A glutamate near the start of a helix, just after a tryptophan, stood out on the target, a VHS domain-containing protein from Euteleostomi. It belonged to an acidic surface that the starting antibody Fv met with both its VH and VL chains. All structures and outcomes described here were computed, and experiments might show different effects on binding.

Target: MEFLMGNPFSTPVGQRIERATSSSLPSEDWEVNMEICDIINSSEEGPKDSLRAIKKRIVGNKNFKEVMLTLTVLETCVKNCGYRFHILVTTRDFIEGVLVRSIIPRNNPPQILHDRVLGIIQVRRGSRE

Starting Fv: VH: EVQLVESGGGLVQPGGSLRLSCAASEFTKGIYYMSWVRQAPGKGLEWVSVIYYNGMTSYADSVKGRFTISRDSSKNTLYLQMNSLRAEDTAVYYCARRVISSNKFYWGQGTLVTVSS VL: DIQMTQPPSPLFASVGDRVTITCRASQSVGSNLAWYQQKPGKAPKLLIYKTSSLESGVPSRFSGSGSETEFTLTISSLQPDDFATYYCQQSFSKQRTFGQGTKVEIK

This is the structural model for those sequences.
């Protein structure tokens, strides 16, 4: 019942993440990526809602362009969002369940995707020290 | 019903400095961003700068390094510090605000900056 | 920078005409295109955002369409209040550039 009411892209930040990661975009949408950061930093549910939408755009997604644009959104948010977002993005559920899972060898990930995901993981490890 | 009022324009010599202010009539609740847009006499609109709710900024290439956008949230005021002014900076300067939650857009009435010797 | 090109001014029209103003981007801006109206001595007024979304209080005779590199503002039946200059603006890139403007004048 509850599962029929939820769509990660129906929230204010989720709607923007869906637009920011459309395969029809020629490159990153700077304006919407900044709006995503603004919503995350200024709303109580923004951090959680954003990561649900990011997860939906990465896990099991065969559309390489959508995944690459989603990593761009994630990198932008890591650089520009505060503590409430950072504690969620560093959880084992997200790091292992979303990021590491996207690059396991049986998924045959392109090298560029593999390197970007590893870079994101390494940045988080360094900033914790 | 939010009103934006620009001030601080005037006549200045090339190489001089001015600080523009934009005061909002009401304290704004919600997520918003603010911009400066200018219009030279007889010419079209030119975007100058933006400051987002989280404090991030962006500038047009023509003003980068010379202009600084900032705000004072305690006074509900936006600023544009303009240094090393040139004749081509002569324009009416508008401030604008977009409130993300309501999609409302507000313009001020503009303040004239004239850069002339 | 993404260049935004509008038709040369002026565009002559009569009350009651269907008026279309085009805007072409030098590269795709997705749907991040706004239209503004400006009358002499006045601040610009937002008409349309995100290509086709009508701003609150704007008459329904105004509409927007297009995508990627080609966009159109349409006034279905020109009114005396609509003689003004119209600007498009992209917000896809950091530069948020405007078109040069198209002035609609009485024929």
């Amino acid at each position: 019942m509850e599962f029929l009411m939820g769509n990660p892209f129906s929230t204010p930040v989720g709607q923007r993440i869906e637009r920011a990661t459309s395969s029809s975009l020629p490159s990153e949408d700077w304006e919407v990526n900044m709006e995503i950061c603004d919503i995350i930093n200024s709303s109580e549910e923004g951090p959680k809602d954003s990561l649900r939408a990011i997860k939906k755009r990465i896990v099991g997604n065969k559309n390489f362009k959508e995944v690459m644009l989603t990593l761009t959104v994630l990198e932008t948010c890591v650089k520009n969002c505060g503590y409430r977002f950072h504690i969620l993005v560093t959880t084992r559920d997200f790091i292992e369940g979303v990021l590491v899972r996207s690059i396991i060898p049986r998924n045959n990930p392109p090298q560029i995707l593999h390197d970007r995901v590893l870079g994101i993981i390494q940045v988080r490890r360094g900033s914790r020290e | 019903e939010v009103q934006l009022v620009e001030s601080g324009g005037g006549l200045v010599q090339p190489g001089g400095s001015l600080r523009l202010s934009c005061a909002a009539s009401e304290f704004t609740k919600g997520i918003y961003y603010m911009s400066w847009v200018r219009q030279a006499p007889g010419k079209g609109l030119e975007w100058v700068s933006v400051i987002y709710y989280n404090g991030m900024t962006s500038y047009a290439d023509s003003v980068k390094g010379r202009f600084t956008i900032s705000r004072d949230s305690s006074k509900n005021t936006l600023y544009l510090q303009m240094n090393s002014l040139r004749a081509e900076d002569t324009a009416v300067y508008y401030c604008a605000r977009r409130v993300i939650s309501s999609n409302k857009f507000y313009w001020g009435q503009g303040t004239l900056v004239t850069v002339s010797s | 920078d993404i260049q935004m090109t509008q038709p040369p001014s002026p565009l002559f029209a009569s009350v009651g005409d269907r008026v279309t103003i085009t805007c072409r981007a030098s590269q795709s801006v997705g749907s991040n295109l706004a239209w503004y109206q400006q009358k002499p001595g006045k601040a610009p007024k937002l008409l349309i955002y995100k290509t086709s979304s009508l701003e609150s209080g704007v008459p329904s005779r105004f509409s927007g369409s297009g995508s990627e590199t080609e966009f159109t503002l349409t006034i279905s039946s020109l009114q005396p209040d609509d003689f003004a200059t119209y600007y498009c603006q992209q917000s896809f890139s950091k530069q948020r550039t405007f078109g040069q403007g198209t002035k609609v004048e009485i024929k």

Numbering is sequential along each chain. Antibody residues carry a VH or VL prefix, and the rest belong to the target. That glutamate, E31, formed hydrogen bonds with VH Y33 and VL S91 and salt bridges with VL K50 and VL R96. VH also covered the helical residues M34, D38, I39 and S42, while VL lay along the loop from P26 to D29.

The mutant bearing VH I31T, VL K50Y and VL R96M was predicted to fall far behind the starting design. VH I31, in CDR-H1, had rested on D38, I39 and S42, and the two basic residues had paired with E31. No reliable pose emerged. Removing both charges while shrinking a hydrophobic contact was plausibly costly, but the edits could not be judged separately.

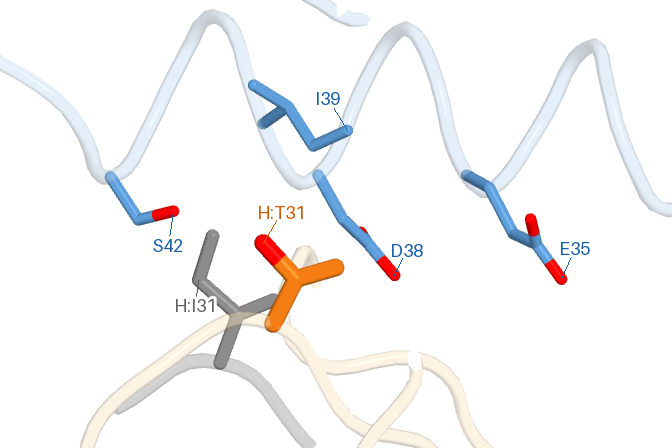
VH I31T overlaid on the earlier pose near E35, D38, I39 and S42, with the old side chain gray, the new one orange and target residues blue. Dashes in these pictures mark polar contacts in a single prediction; the description keeps to bonds found in a majority of the models.

With VH I31V alone, modelled engagement with the target faded. Valine keeps isoleucine's branched, nonpolar character but is one carbon shorter, so it may have covered D38, I39 and S42 less fully. The pose was too uncertain to confirm this.

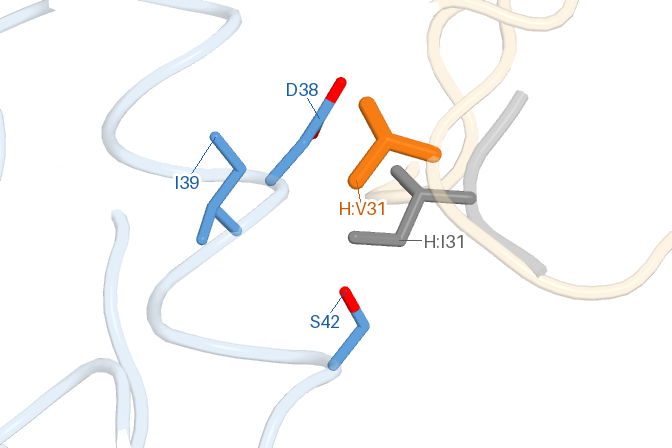
VH I31V overlaid on the earlier pose beside D38, I39 and S42.

VL F92L rendered the Fv less sticky toward the target in the prediction. This CDR-L3 phenylalanine had lain against P26, S27, E28 and D29, with its backbone hydrogen-bonded to that of W30. The mutant could not be placed with confidence, but a flat ring probably covered the loop better than leucine could.

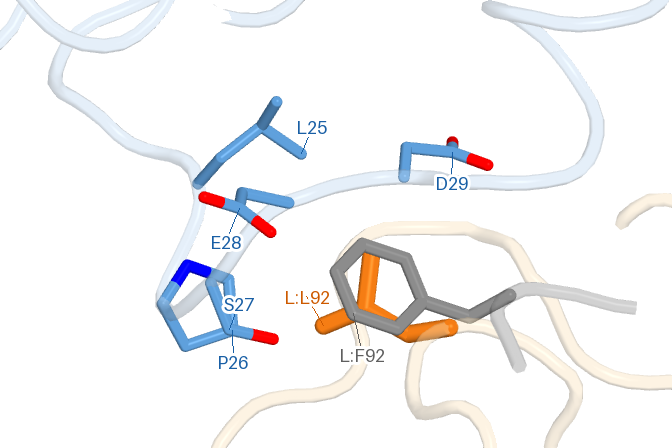
VL F92L with target residues L25 to D29.

VH S101L yielded a tighter predicted binder and became the best design so far. The serine, in CDR-H3, had made no consistent contact, whereas leucine reached I39, and burying these nonpolar side chains together likely explained the gain. VH N54 also added packing and a hydrogen bond at D38, while VL K50 lost its salt bridge to E31.

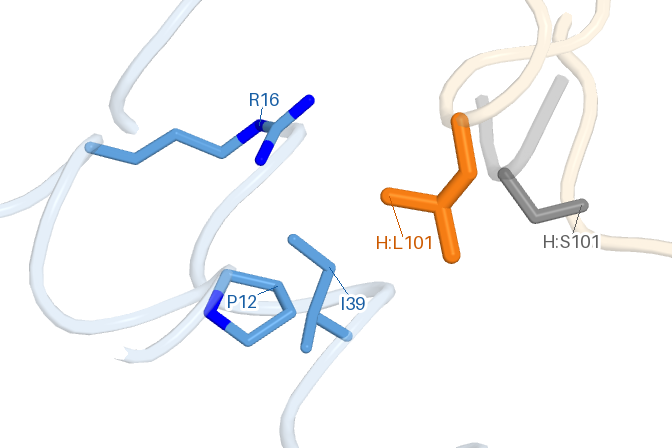
VH S101L near P12, R16 and I39.

With VH Y53W, predicted binding deteriorated sharply. The CDR-H2 tyrosine had leaned on D38 and made a backbone hydrogen bond to it. Tryptophan found no lasting contact, and neighboring VH N54 lost its newly gained grip on D38, suggesting that the double ring fitted poorly here.

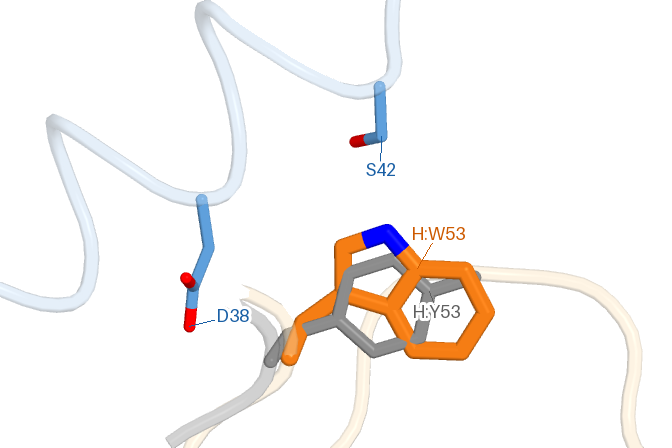
VH Y53W near D38 and S42.

VL N32H left the best design so far as much the better predicted binder. The CDR-L1 asparagine had hydrogen-bonded to D29. Histidine packed against and hydrogen-bonded to both D29 and E31, but VL R96 lost its salt bridge to E31 and VL F92 lost contact with E28. The larger side chain seemed to gain its contacts at the expense of more useful ones.

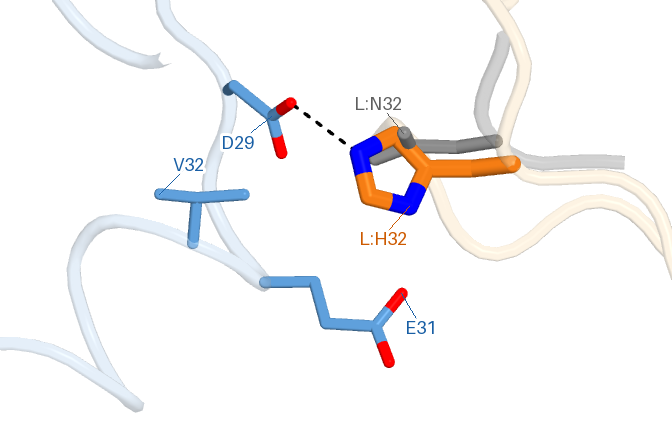
VL N32H with D29, E31 and V32.

The mutant bearing VH Y33R, VH Y53Q and VH N54S was predicted to perform about like the best design so far and was not kept. Arginine replaced a hydrogen bond to E31 with salt bridges to E31 and D38. Glutamine still touched D38 but lacked the backbone hydrogen bond, serine retained only its backbone bond to D38, and VL S91 let go of E31. Gains and losses may have cancelled.

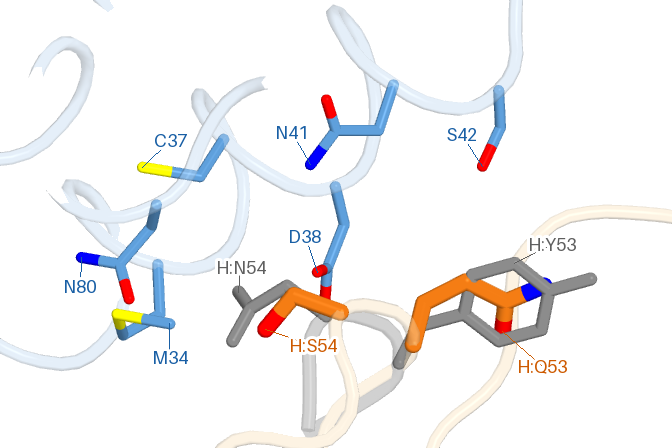
VH N54S and VH Y53Q among M34, C37, D38, N41, S42 and N80.

With VH Y52W, computed engagement intensified, and the edit was carried forward alongside VH S101L. In the preceding design, this CDR-H2 tyrosine had packed only on M34. Tryptophan spread across E31, M34, E35 and D38, and its broad ring probably suited the helix face formed by methionine and the carbon stems of the acidic side chains.

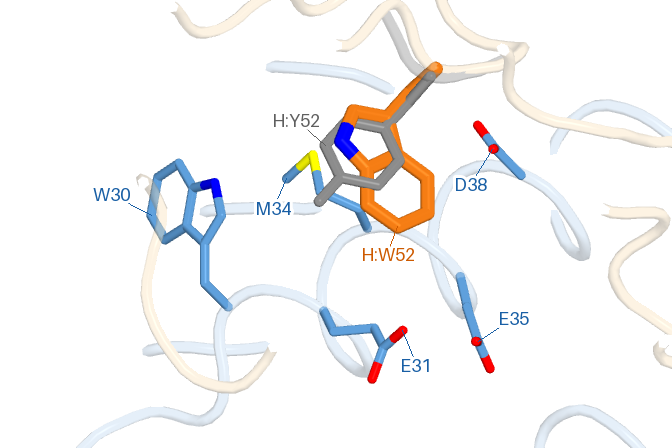
VH Y52W with W30, E31, M34, E35 and D38.

Together, VH I31R, VH L101Q and VL S93V made the Fv far less sticky in the model. Both VH residues had contacted I39, whereas VL S93 had only grazed W30. The mutant had no dependable pose. Placing polar side chains by I39 was a plausible cause, though no edit was isolated.

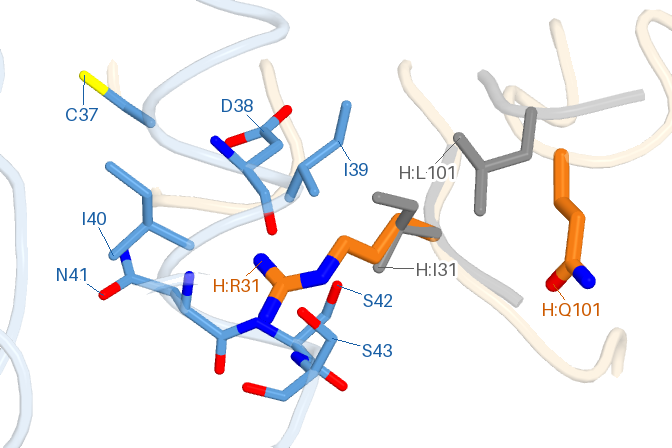
VH I31R and VH L101Q overlaid on the earlier pose beside target residues C37 to S43.

VH Y53H yielded a much looser predicted binder. Histidine gave up tyrosine's contacts with D38 and merely brushed M34 and N80 as the pose shifted. VH I31 moved from I39 and S42 toward M34 and C37, and VH W52 left E31. As with tryptophan, a different ring apparently failed to keep this loop seated on D38.

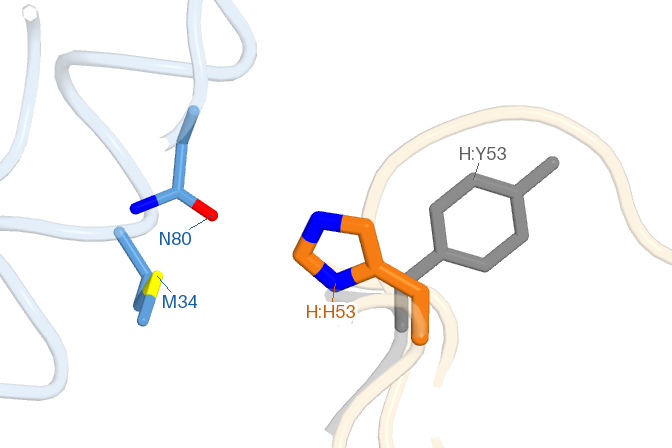
VH Y53H near M34 and N80, with the old binder overlaid on the new pose.

With VL S91H, predicted binding deteriorated. Histidine preserved this CDR-L3 serine's hydrogen bond to E31 and added packing there. VH R98 also gained a salt bridge to E31, and VH W52 reached W30. These contacts did not explain the decline, although crowding around E31 was possible.

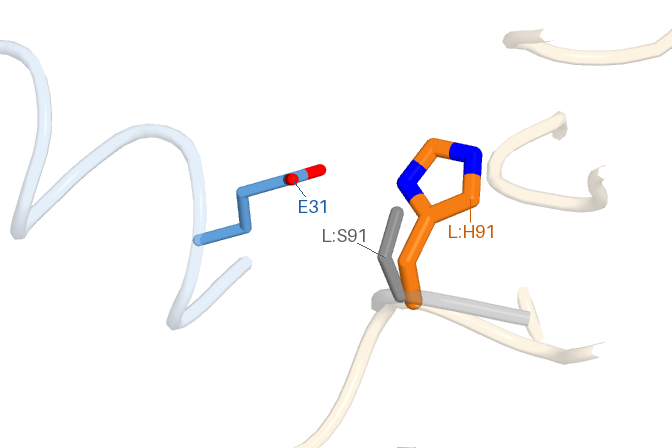
VL S91H beside E31.

VH I31F left the best design so far well ahead in predicted binding. Phenylalanine touched N41 in place of D38, I39 and S42, and VH N54 lost packing and a hydrogen bond at D38. Since valine had also fared worse, the position appeared to need isoleucine's size and shape as well as its hydrophobicity.

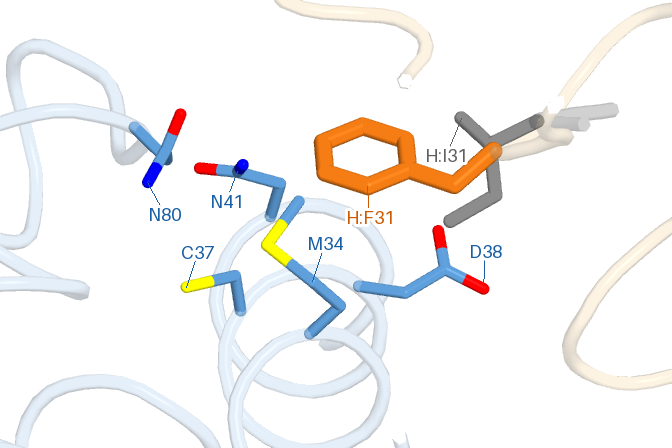
VH I31F among M34, C37, D38, N41 and N80, with the old binder overlaid on the new pose.

The mutant bearing VH L101I roughly matched the best design so far in the prediction, and leucine was retained. Both isomers packed against I39, suggesting that nonpolar bulk mattered more here than the position of the branch.

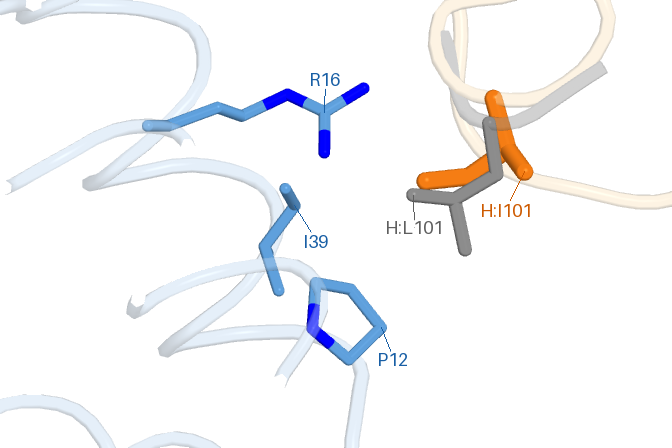
VH L101I near P12, R16 and I39.

With VH Y53Q, VL S93W and VL K94E, modelled engagement strengthened, and all three edits were kept. Glutamine preserved tyrosine's packing and backbone hydrogen bond at D38. Tryptophan lay against S27, where serine had only skimmed W30, and glutamate rested on W30 as lysine had. The added loop contact may have helped, but credit could not be assigned to one edit.

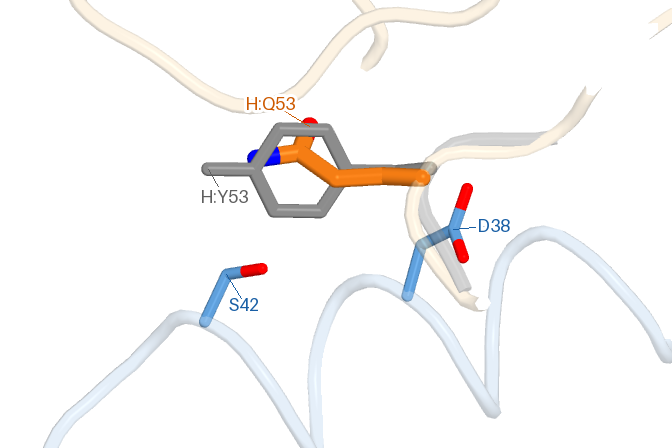
VH Y53Q near D38 and S42.

This mutant was the best overall, combining VH Y52W, VH Y53Q, VH S101L, VL S93W and VL K94E. It had a confidently modelled interface and was predicted to bind far better than the starting Fv.

Final Fv: VH: EVQLVESGGGLVQPGGSLRLSCAASEFTKGIYYMSWVRQAPGKGLEWVSVIWQNGMTSYADSVKGRFTISRDSSKNTLYLQMNSLRAEDTAVYYCARRVILSNKFYWGQGTLVTVSS VL: DIQMTQPPSPLFASVGDRVTITCRASQSVGSNLAWYQQKPGKAPKLLIYKTSSLESGVPSRFSGSGSETEFTLTISSLQPDDFATYYCQQSFWEQRTFGQGTKVEIK

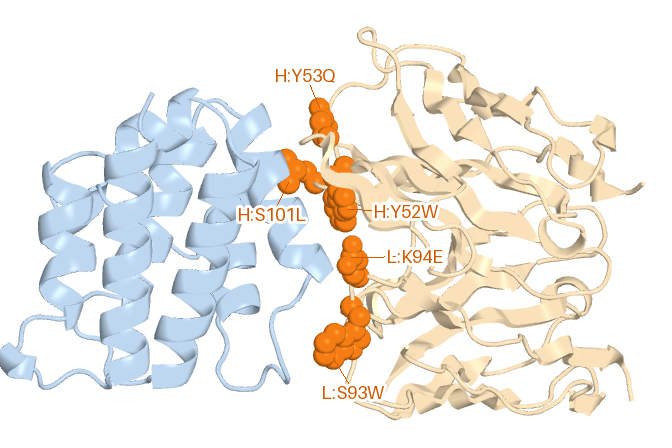
The final complex, with the target pale blue, the binder pale orange and side chains that differ from the start as orange spheres.

The predictions favored nonpolar cover for the target's helix: isoleucine at VH 31, leucine or isoleucine at VH 101 against I39, and tryptophan at VH 52 across M34 and its acidic neighbors. D38 was best held by VH N54 with tyrosine at VH 53, or glutamine, which was tried only alongside other edits. Around D29 and E31, the preferred designs kept the small polar VL N32 and VL S91, together with VH Y33 and the positive charge of VL R96. The adjoining loop favored phenylalanine at VL 92 and accommodated tryptophan at VL 93.

The predictions argued against shortening or enlarging VH I31, replacing VL F92 with leucine, putting tryptophan or histidine at VH 53, and introducing histidine at VL 32 or VL 91. Added bulk was favored where it covered more of the target without unseating the main contacts at D38 and I39, whereas extra polar contacts around E31 brought no predicted gain.